The target is phosphoribosyl-ATP pyrophosphatase from Cupriavidus metallidurans, an enzyme of histidine biosynthesis. The site is a helical surface where charged side chains surround a small, largely nonpolar patch.

Target sequence: MSDNLSQADILARVAATLESRKPENGGDPEKSYVAKLFKKGDDAILKKIGEEATETVMAAKDARAADLADEAVSKVVYEVADLWFHTMVLLARIGRTPEDVVNELARREGLSGLVEKASRKE

Starting binder, a 63-residue minibinder: QTLREKIDEAQERVEDLQQQHQRAMAIYIVTGSPAARAELYRVLKEHSAAMDRYIDLKDEANQ

Modelled complex:
Amino acid sequence: MSDNLSQADILARVAATLESRKPENGGDPEKSYVAKLFKKGDDAILKKIGEEATETVMAAKDARAADLADEAVSKVVYEVADLWFHTMVLLARIGRTPEDVVNELARREGLSGLVEKASRKE
Amino acid sequence: QTLREKIDEAQERVEDLQQQHQRAMAIYIVTGSPAARAELYRVLKEHSAAMDRYIDLKDEANQ
Repeated sequence: MSDNLSQADILARVAATLESRKPENGGDPEKSYVAKLFKKGDDAILKKIGEEATETVMAAKDARAADLADEAVSKVVYEVADLWFHTMVLLARIGRTPEDVVNELARREGLSGLVEKASRKE
Repeated sequence: QTLREKIDEAQERVEDLQQQHQRAMAIYIVTGSPAARAELYRVLKEHSAAMDRYIDLKDEANQ
């Protein structure tokens, strides 16, 4: 099958993992970073999003200074993944998933007709 | 010093560091200098610590 299908499965798997770390689902703040974030509350999650945004800026400037050397570009990808991850933690806190974000992006690209049609077919 | 007063002081510090963070970010984006990068990182760390303290005090107040 295609890599695109596997990539969608990865995002769904991350969302399921985050859901499992909620206190109501048995997440243990002593053993899980995500469970600790959920325990500390929404502001701790929001703090991480802001921090990762700054670290992304720093990594991007570092990569440009290194003429986009592979190692420096890989660090940009690392920081972007951390940023995405913490936004996914936020989504989980408000009962949403990365799929909701993908659907919004599809709407902006003119692809939302398939999603909207599926939602109405009850 | 009361818990409320500690929270108010922590909030003021967070707000001050938020302003420093925005300025340091803008300066680093414009200049790209090693000195500006170091300052942005220093402010990021101080801002993070101040937010942690504020969050911890708010949690104490909610117990």

All structures here are computed, and each change in binding reflects a model's prediction for that variant, not a measurement.

At the start, binder residues H21, M25, Y28 and I29 on helix 1 face the target's T54, V57, M58 and K61. Helix 2 runs along the site from target D62 to D43. Mutations are always in the binder, and each variant is built on and compared with the parent sequence, the best design so far.

## I29->Q and L40->W

Is this variant likely to gain or lose affinity? It is predicted to lose a great deal. In the parent, I29 packs against target V57, and L40 against target T54 and M58. The variant has no reliable pose, so a polar glutamine and a bulky tryptophan are only suspected to fit these spots poorly.

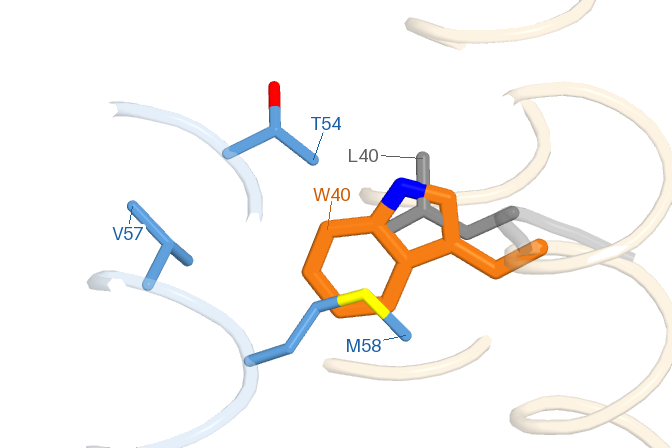
L40->W near target T54, V57 and M58, with the old side chain gray, the new one orange and target residues blue. Throughout, dashed lines are the polar contacts of just the one model drawn; the discussion ignores those that don't recur across predictions.

## R37->M and M51->H

Where does this pair land relative to the parent sequence? Far below it, by prediction. R37 rests on target M58 and forms a salt bridge with target D62, while M51 lies against target K47. Methionine cannot make that bridge, which may matter, but the model cannot place this variant confidently.

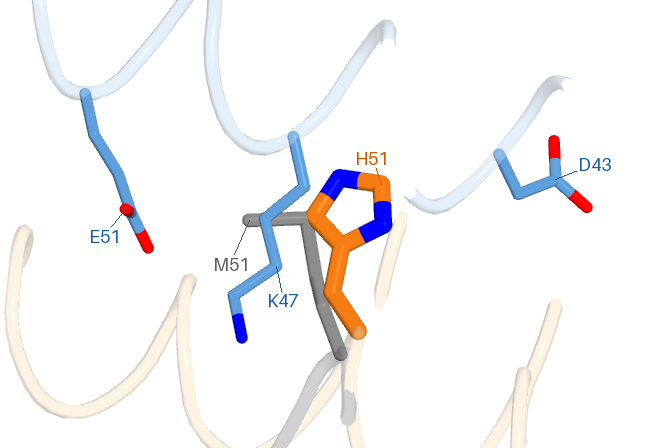
M51->H beside target D43, K47 and E51.

## L44->R and I55->A

Do these mutations favor binding or disfavor it? They strongly disfavor it in the model. L44 packs on target E51 and T54, and I55 on target D43 and A44. No dependable pose emerges, though both mutations remove a branched hydrophobic side chain from the interface.

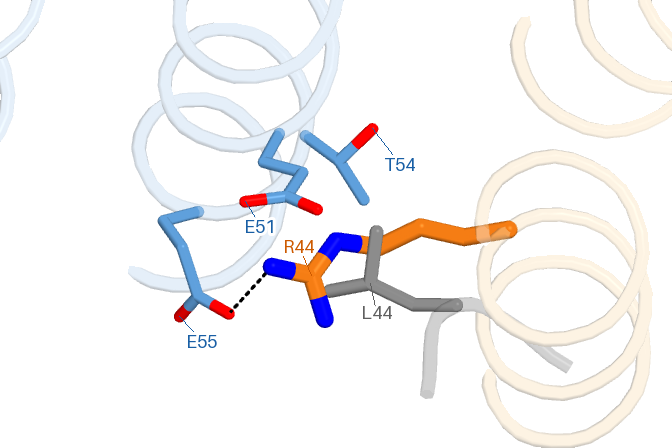
L44->R with target E51, T54 and E55.

## Y28->H and D59->Y

Would swapping these in be an upgrade? Yes, a predicted upgrade. H28 keeps the tyrosine's contacts with target M58 and K61 and adds target V57. D59 only grazes target K40, whereas Y59 packs on target K39, plausibly laying its ring along the lysine's carbon chain. Binder H21 also settles against target T54. Either mutation could be responsible, and both enter the parent sequence.

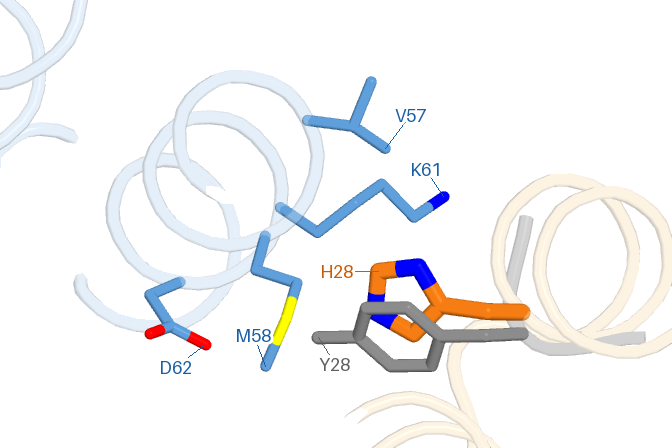
Y28->H among target V57, M58, K61 and D62.

## H28->R and L44->E

Should affinity rise or fall with this pair? It is expected to fall sharply. R28 gains a salt bridge with target D62 but gives up histidine's packing on target V57 and M58. E44 hydrogen-bonds to target T54, yet brings a negative charge close to target E51. Repulsion and lost packing probably outweigh the new bonds.

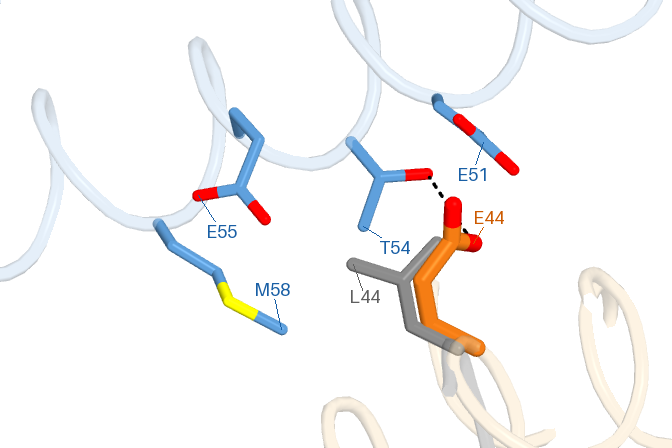
L44->E facing target E51, T54, E55 and M58.

## L44->Y and I55->V

How does this variant rank against its parent? Below it, in the prediction. Y44 keeps leucine's contacts, reaches target M58 and hydrogen-bonds to target E55. However, the shorter V55 loses target K47, as does the hydrogen bond from binder S48. Binder L40 leaves target T54, and binder D52 nears the like-charged target E51. These costs may cancel what the ring adds.

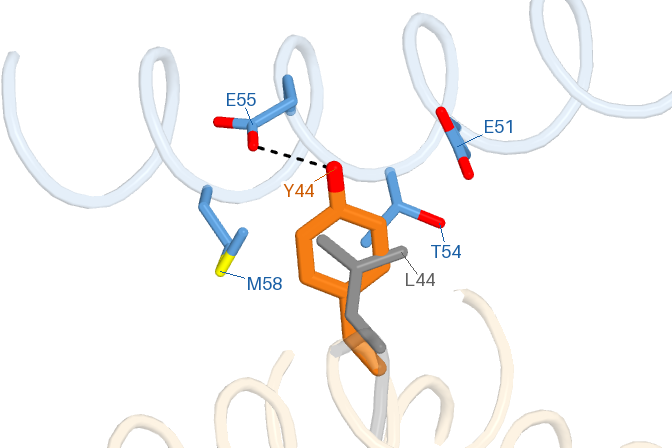
L44->Y alongside target E51, T54, E55 and M58.

## Q11->E, H21->Q and M25->V

Do these three help binding or hinder it? They are predicted to hinder it. Position 11 has no lasting target contact either way. Q21 preserves the hydrogen bond to target T54 but not histidine's packing. V25 only brushes target T54, where methionine covered both it and target V57, and binder H28 slips off target V57 and M58. Thinner packing along helix 1 is a possible cause.

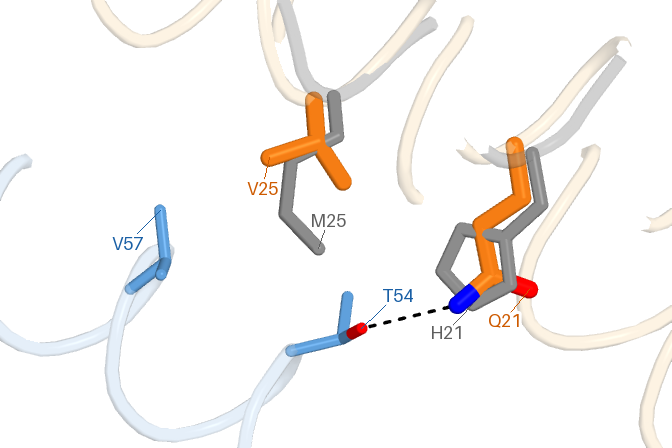
H21->Q and M25->V near target T54 and V57.

## R37->Q, I55->F and Y59->G

Would this combination improve on the parent? No, it is a large predicted downgrade. It removes the charge that pairs with target D62 and the ring that meets target K39, and puts a bigger group where I55 fits against target D43, A44 and K47. With the pose uncertain, the loss cannot be traced further.

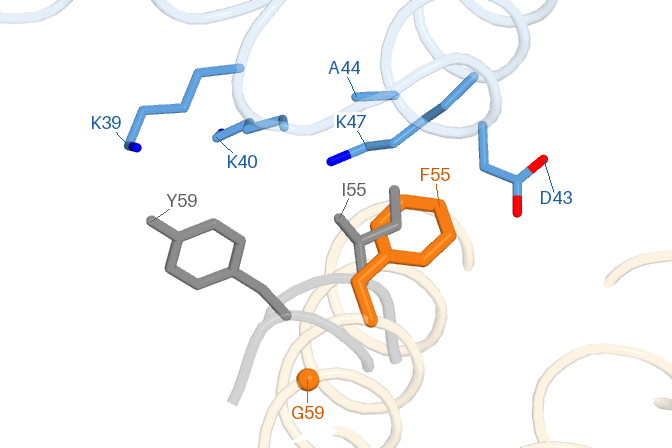
I55->F and Y59->G with target K39, K40, D43, A44 and K47.

## I29->V and Y59->P

Is affinity likely to grow or shrink here? It is predicted to shrink. V29 retains the backbone hydrogen bond to target K61 but no longer packs on target V57. P59 loses tyrosine's contact with target K39, and proline may also disturb the helix.

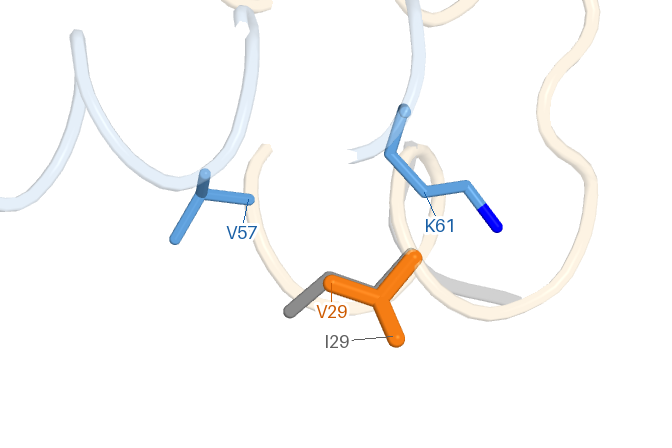
I29->V beside target V57 and K61.

## L44->F, S48->Q and Y59->T

Where does this trio stand against the parent sequence? Far below it, as modelled. F44 touches the same target residues as leucine. Q48 still bonds to target E51 but loses serine's hydrogen bond to target K47. T59 leaves target K39, and binder L40 comes off target T54. The lost contacts cast more suspicion on positions 48 and 59 than on 44.

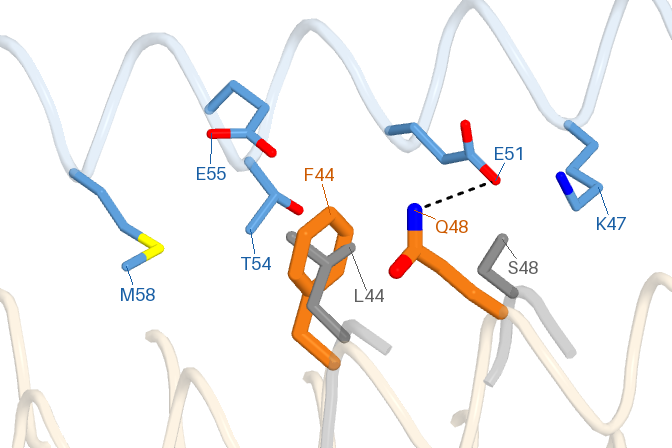
L44->F and S48->Q near target K47, E51, T54, E55 and M58.

## L44->K and S48->H

Does this pair work for binding or against it? Strongly against it, the model predicts. K44 forms a salt bridge with target E55 but stops packing on target E51. H48 rests on that glutamate without serine's hydrogen bonds to it and to target K47. Binder H28 also loses target V57 and M58. The small serine seems hard to replace, though neither replacement is tested alone.

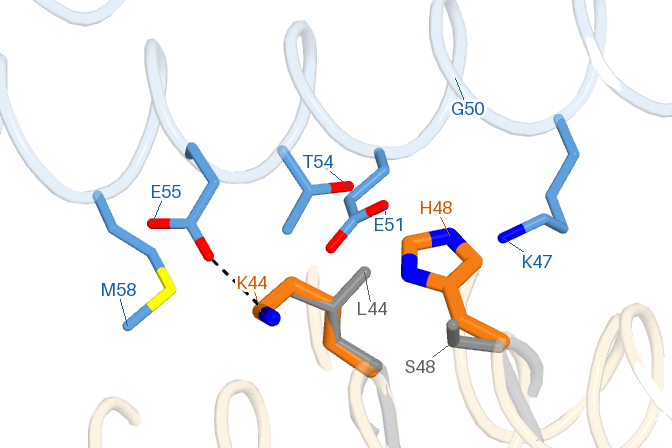
L44->K and S48->H with target K47, G50, E51, T54, E55 and M58.

## E15->D and L44->H

Would these substitutions be a step up? No, the prediction is more of a wash. Position 15 makes no steady contact before or after. H44 keeps leucine's packing and adds target M58 and a hydrogen bond to target E55. A ring thus appears tolerated here, although the extra contacts bring no evident gain. The parent stays unchanged.

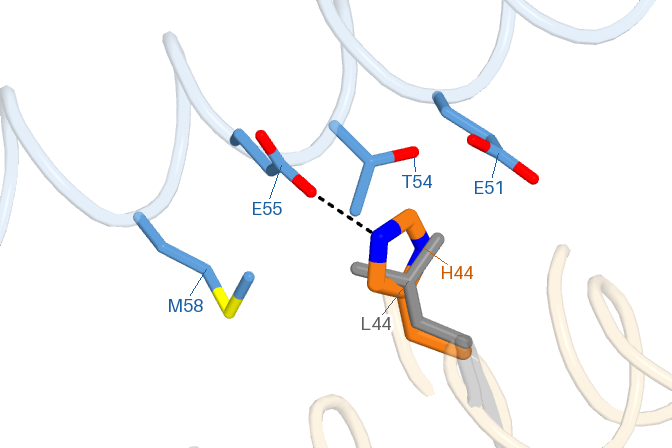
L44->H facing target E51, T54, E55 and M58.

## I29->E, K45->N and M51->Q

Is this variant likely to bind more tightly or more weakly? Much more weakly, by prediction. K45 scarcely reaches target E55, but I29 and M51 provide nonpolar contact with target V57 and K47, respectively. Making both polar may be the problem, although there is no trustworthy pose to confirm it.

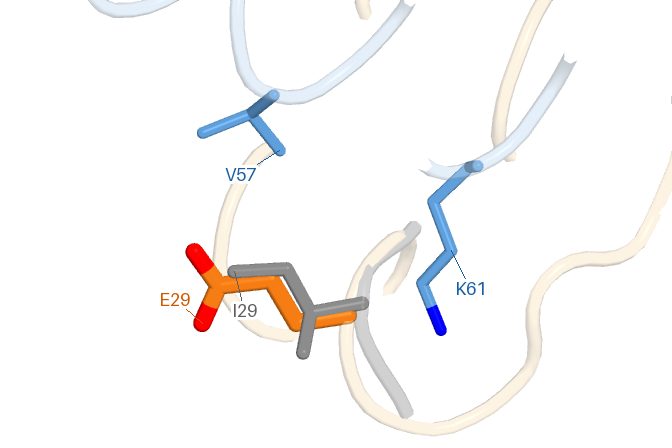
I29->E near target V57 and K61.

## H21->S, L40->S and Y59->Q

How does this set compare with the parent? Its computed binding is far poorer. S21 loses histidine's hold on target T54. S40 hardly touches target M58, where leucine packed on both it and target T54. Q59 trades packing on target K39 for a hydrogen bond to the backbone of target K40. The serines are probably too short to cover the central patch.

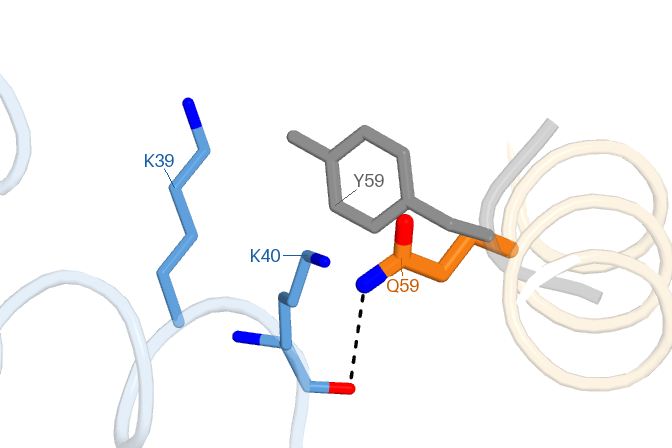
Y59->Q beside target K39 and K40.

## L40->F and K45->Y

Do these aromatic residues favor binding? They heavily disfavor it in the model. F40 keeps leucine's partners, target T54 and M58, while Y45 loses lysine's faint touch on target E55. Nearby, binder M25, H28 and L44 lose target T54, V57 and E51, respectively. The larger ring at 40 may be pushing its neighbors out of place.

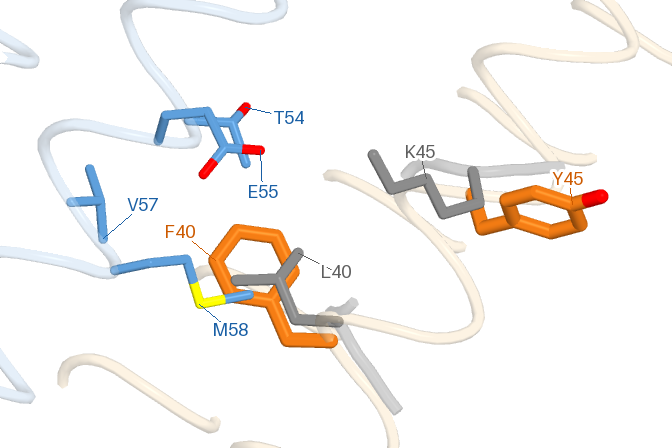
L40->F and K45->Y with target T54, E55, V57 and M58.

## H21->Y, H28->Y and Y59->D

Would making these three swaps be an upgrade? No, a steep predicted downgrade. Y21 matches histidine's contacts with target T54. The other mutations restore starting residues: Y28 loses target V57, and D59 loses target K39. Binder I29 also leaves target V57. This fits the earlier gain from H28 and Y59, though Y21 may share the blame.

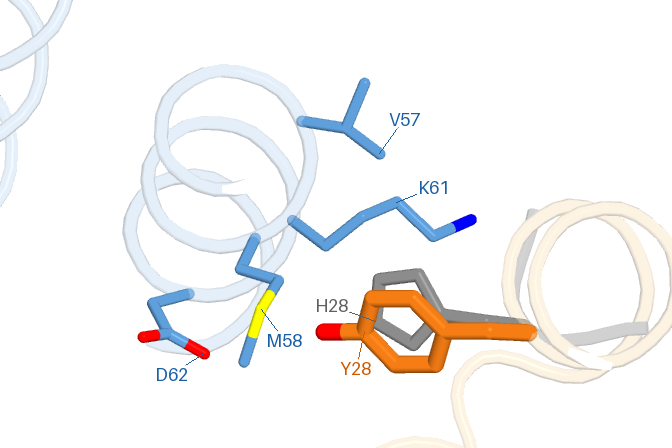
H28->Y among target V57, M58, K61 and D62.

## Q18->G, M25->V and L44->F

Is this variant likely to gain or lose affinity? It is predicted to gain. Position 18 has no steady target contact, and F44 keeps leucine's partners, target E51, T54 and E55. V25 gives up most of methionine's packing, binder H28 loses target V57 and M58, and binder I55 loses target A44. The contacts do not explain the improvement. V25 and F44 each appeared in a poorer variant, so their effects may depend on accompanying mutations. All three are carried forward.

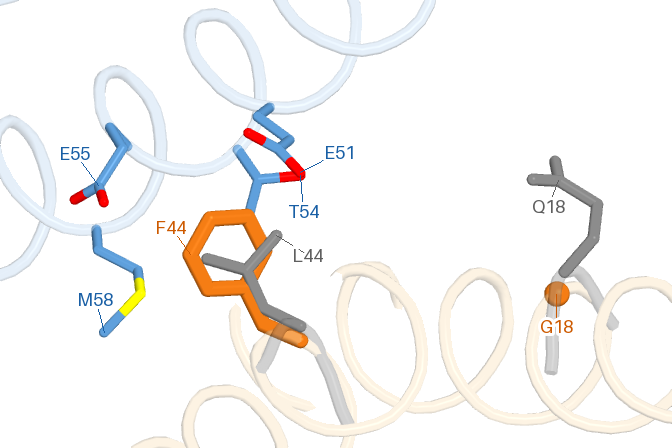
L44->F and Q18->G, with target E51, T54, E55 and M58.

## I29->M, L40->Y and I55->V

Where does this variant land relative to the new parent? Far below it, in the prediction. The parent's I29 contacts target V57, L40 contacts target T54 and M58, and I55 contacts target D43 and K47. No convincing pose is found, but the result agrees with earlier losses involving a ring at 40 or valine at 55.

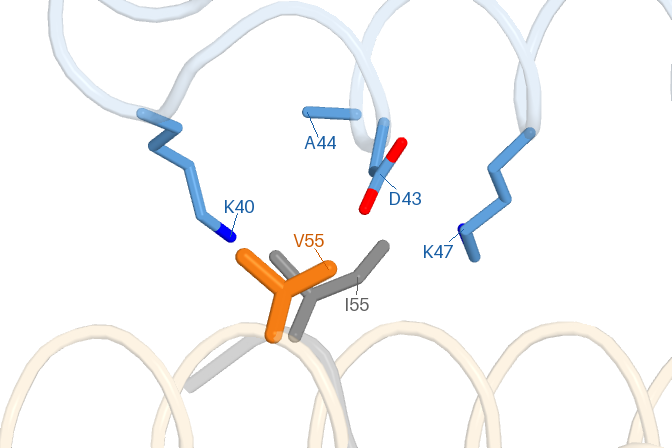
I55->V near target K40, D43, A44 and K47, with the variant overlaid on the earlier design's pose.

## V14->A and Y41->E

Does this pair favor binding or disfavor it? It favors it, by the model's estimate. Position 14 has no steady contact with the target. E41 only skims target M58, where tyrosine packed, while binder Y59 gains packing on target K39. A small shift in seating might contribute, but the contacts leave the cause unclear. Both mutations are kept.

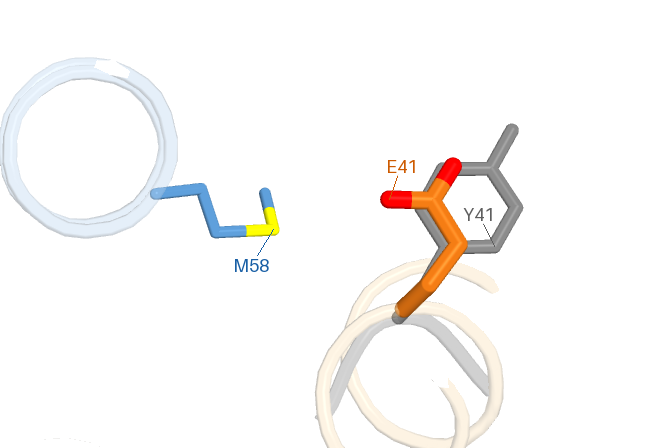
Y41->E beside target M58.

## What the target favors

The best design overall is: QTLREKIDEAQERAEDLGQQHQRAVAIHIVTGSPAARAELERVFKEHSAAMDRYIDLKYEANQ

It carries V14->A, Q18->G, M25->V, Y28->H, Y41->E, L44->F and D59->Y. It has a confidently modelled interface and is predicted to bind far better than the start.

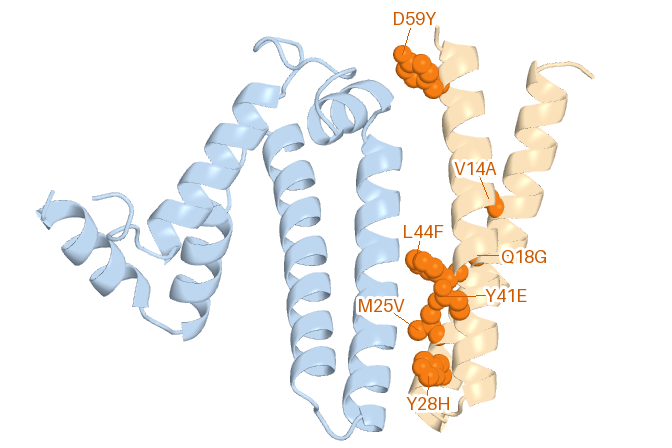
The final complex, with the target pale blue, the binder pale orange and side chains that differ from the start as orange spheres.

Because mutations come in groups, preferences at single positions remain inferences. At the center, the predictions favor well-fitted nonpolar side chains: binder L40 on target T54 and M58, I29 on target V57, and F44 across target E51, T54, E55 and M58. Leucine or histidine also serves at 44. Binder H21 both packs on and hydrogen-bonds to target T54, while H28 and I29 meet target K61.

Around this center, they favor binder R37 paired with target D62, a small S48 bonding to target K47 and E51, and the acids D52 and D56 paired with target K47 and K40, respectively. Binder M51 and I55 supply nonpolar contact with target K47, I55 also covers target D43 and A44, and Y59 lays a ring against target K39.

The predictions argue against a charge at binder position 44, an aromatic ring or serine at 40, a larger residue at 48, and replacing I29, I55 or Y59. On this charged surface, a new salt bridge or hydrogen bond does not appear to repay the loss of well-placed packing.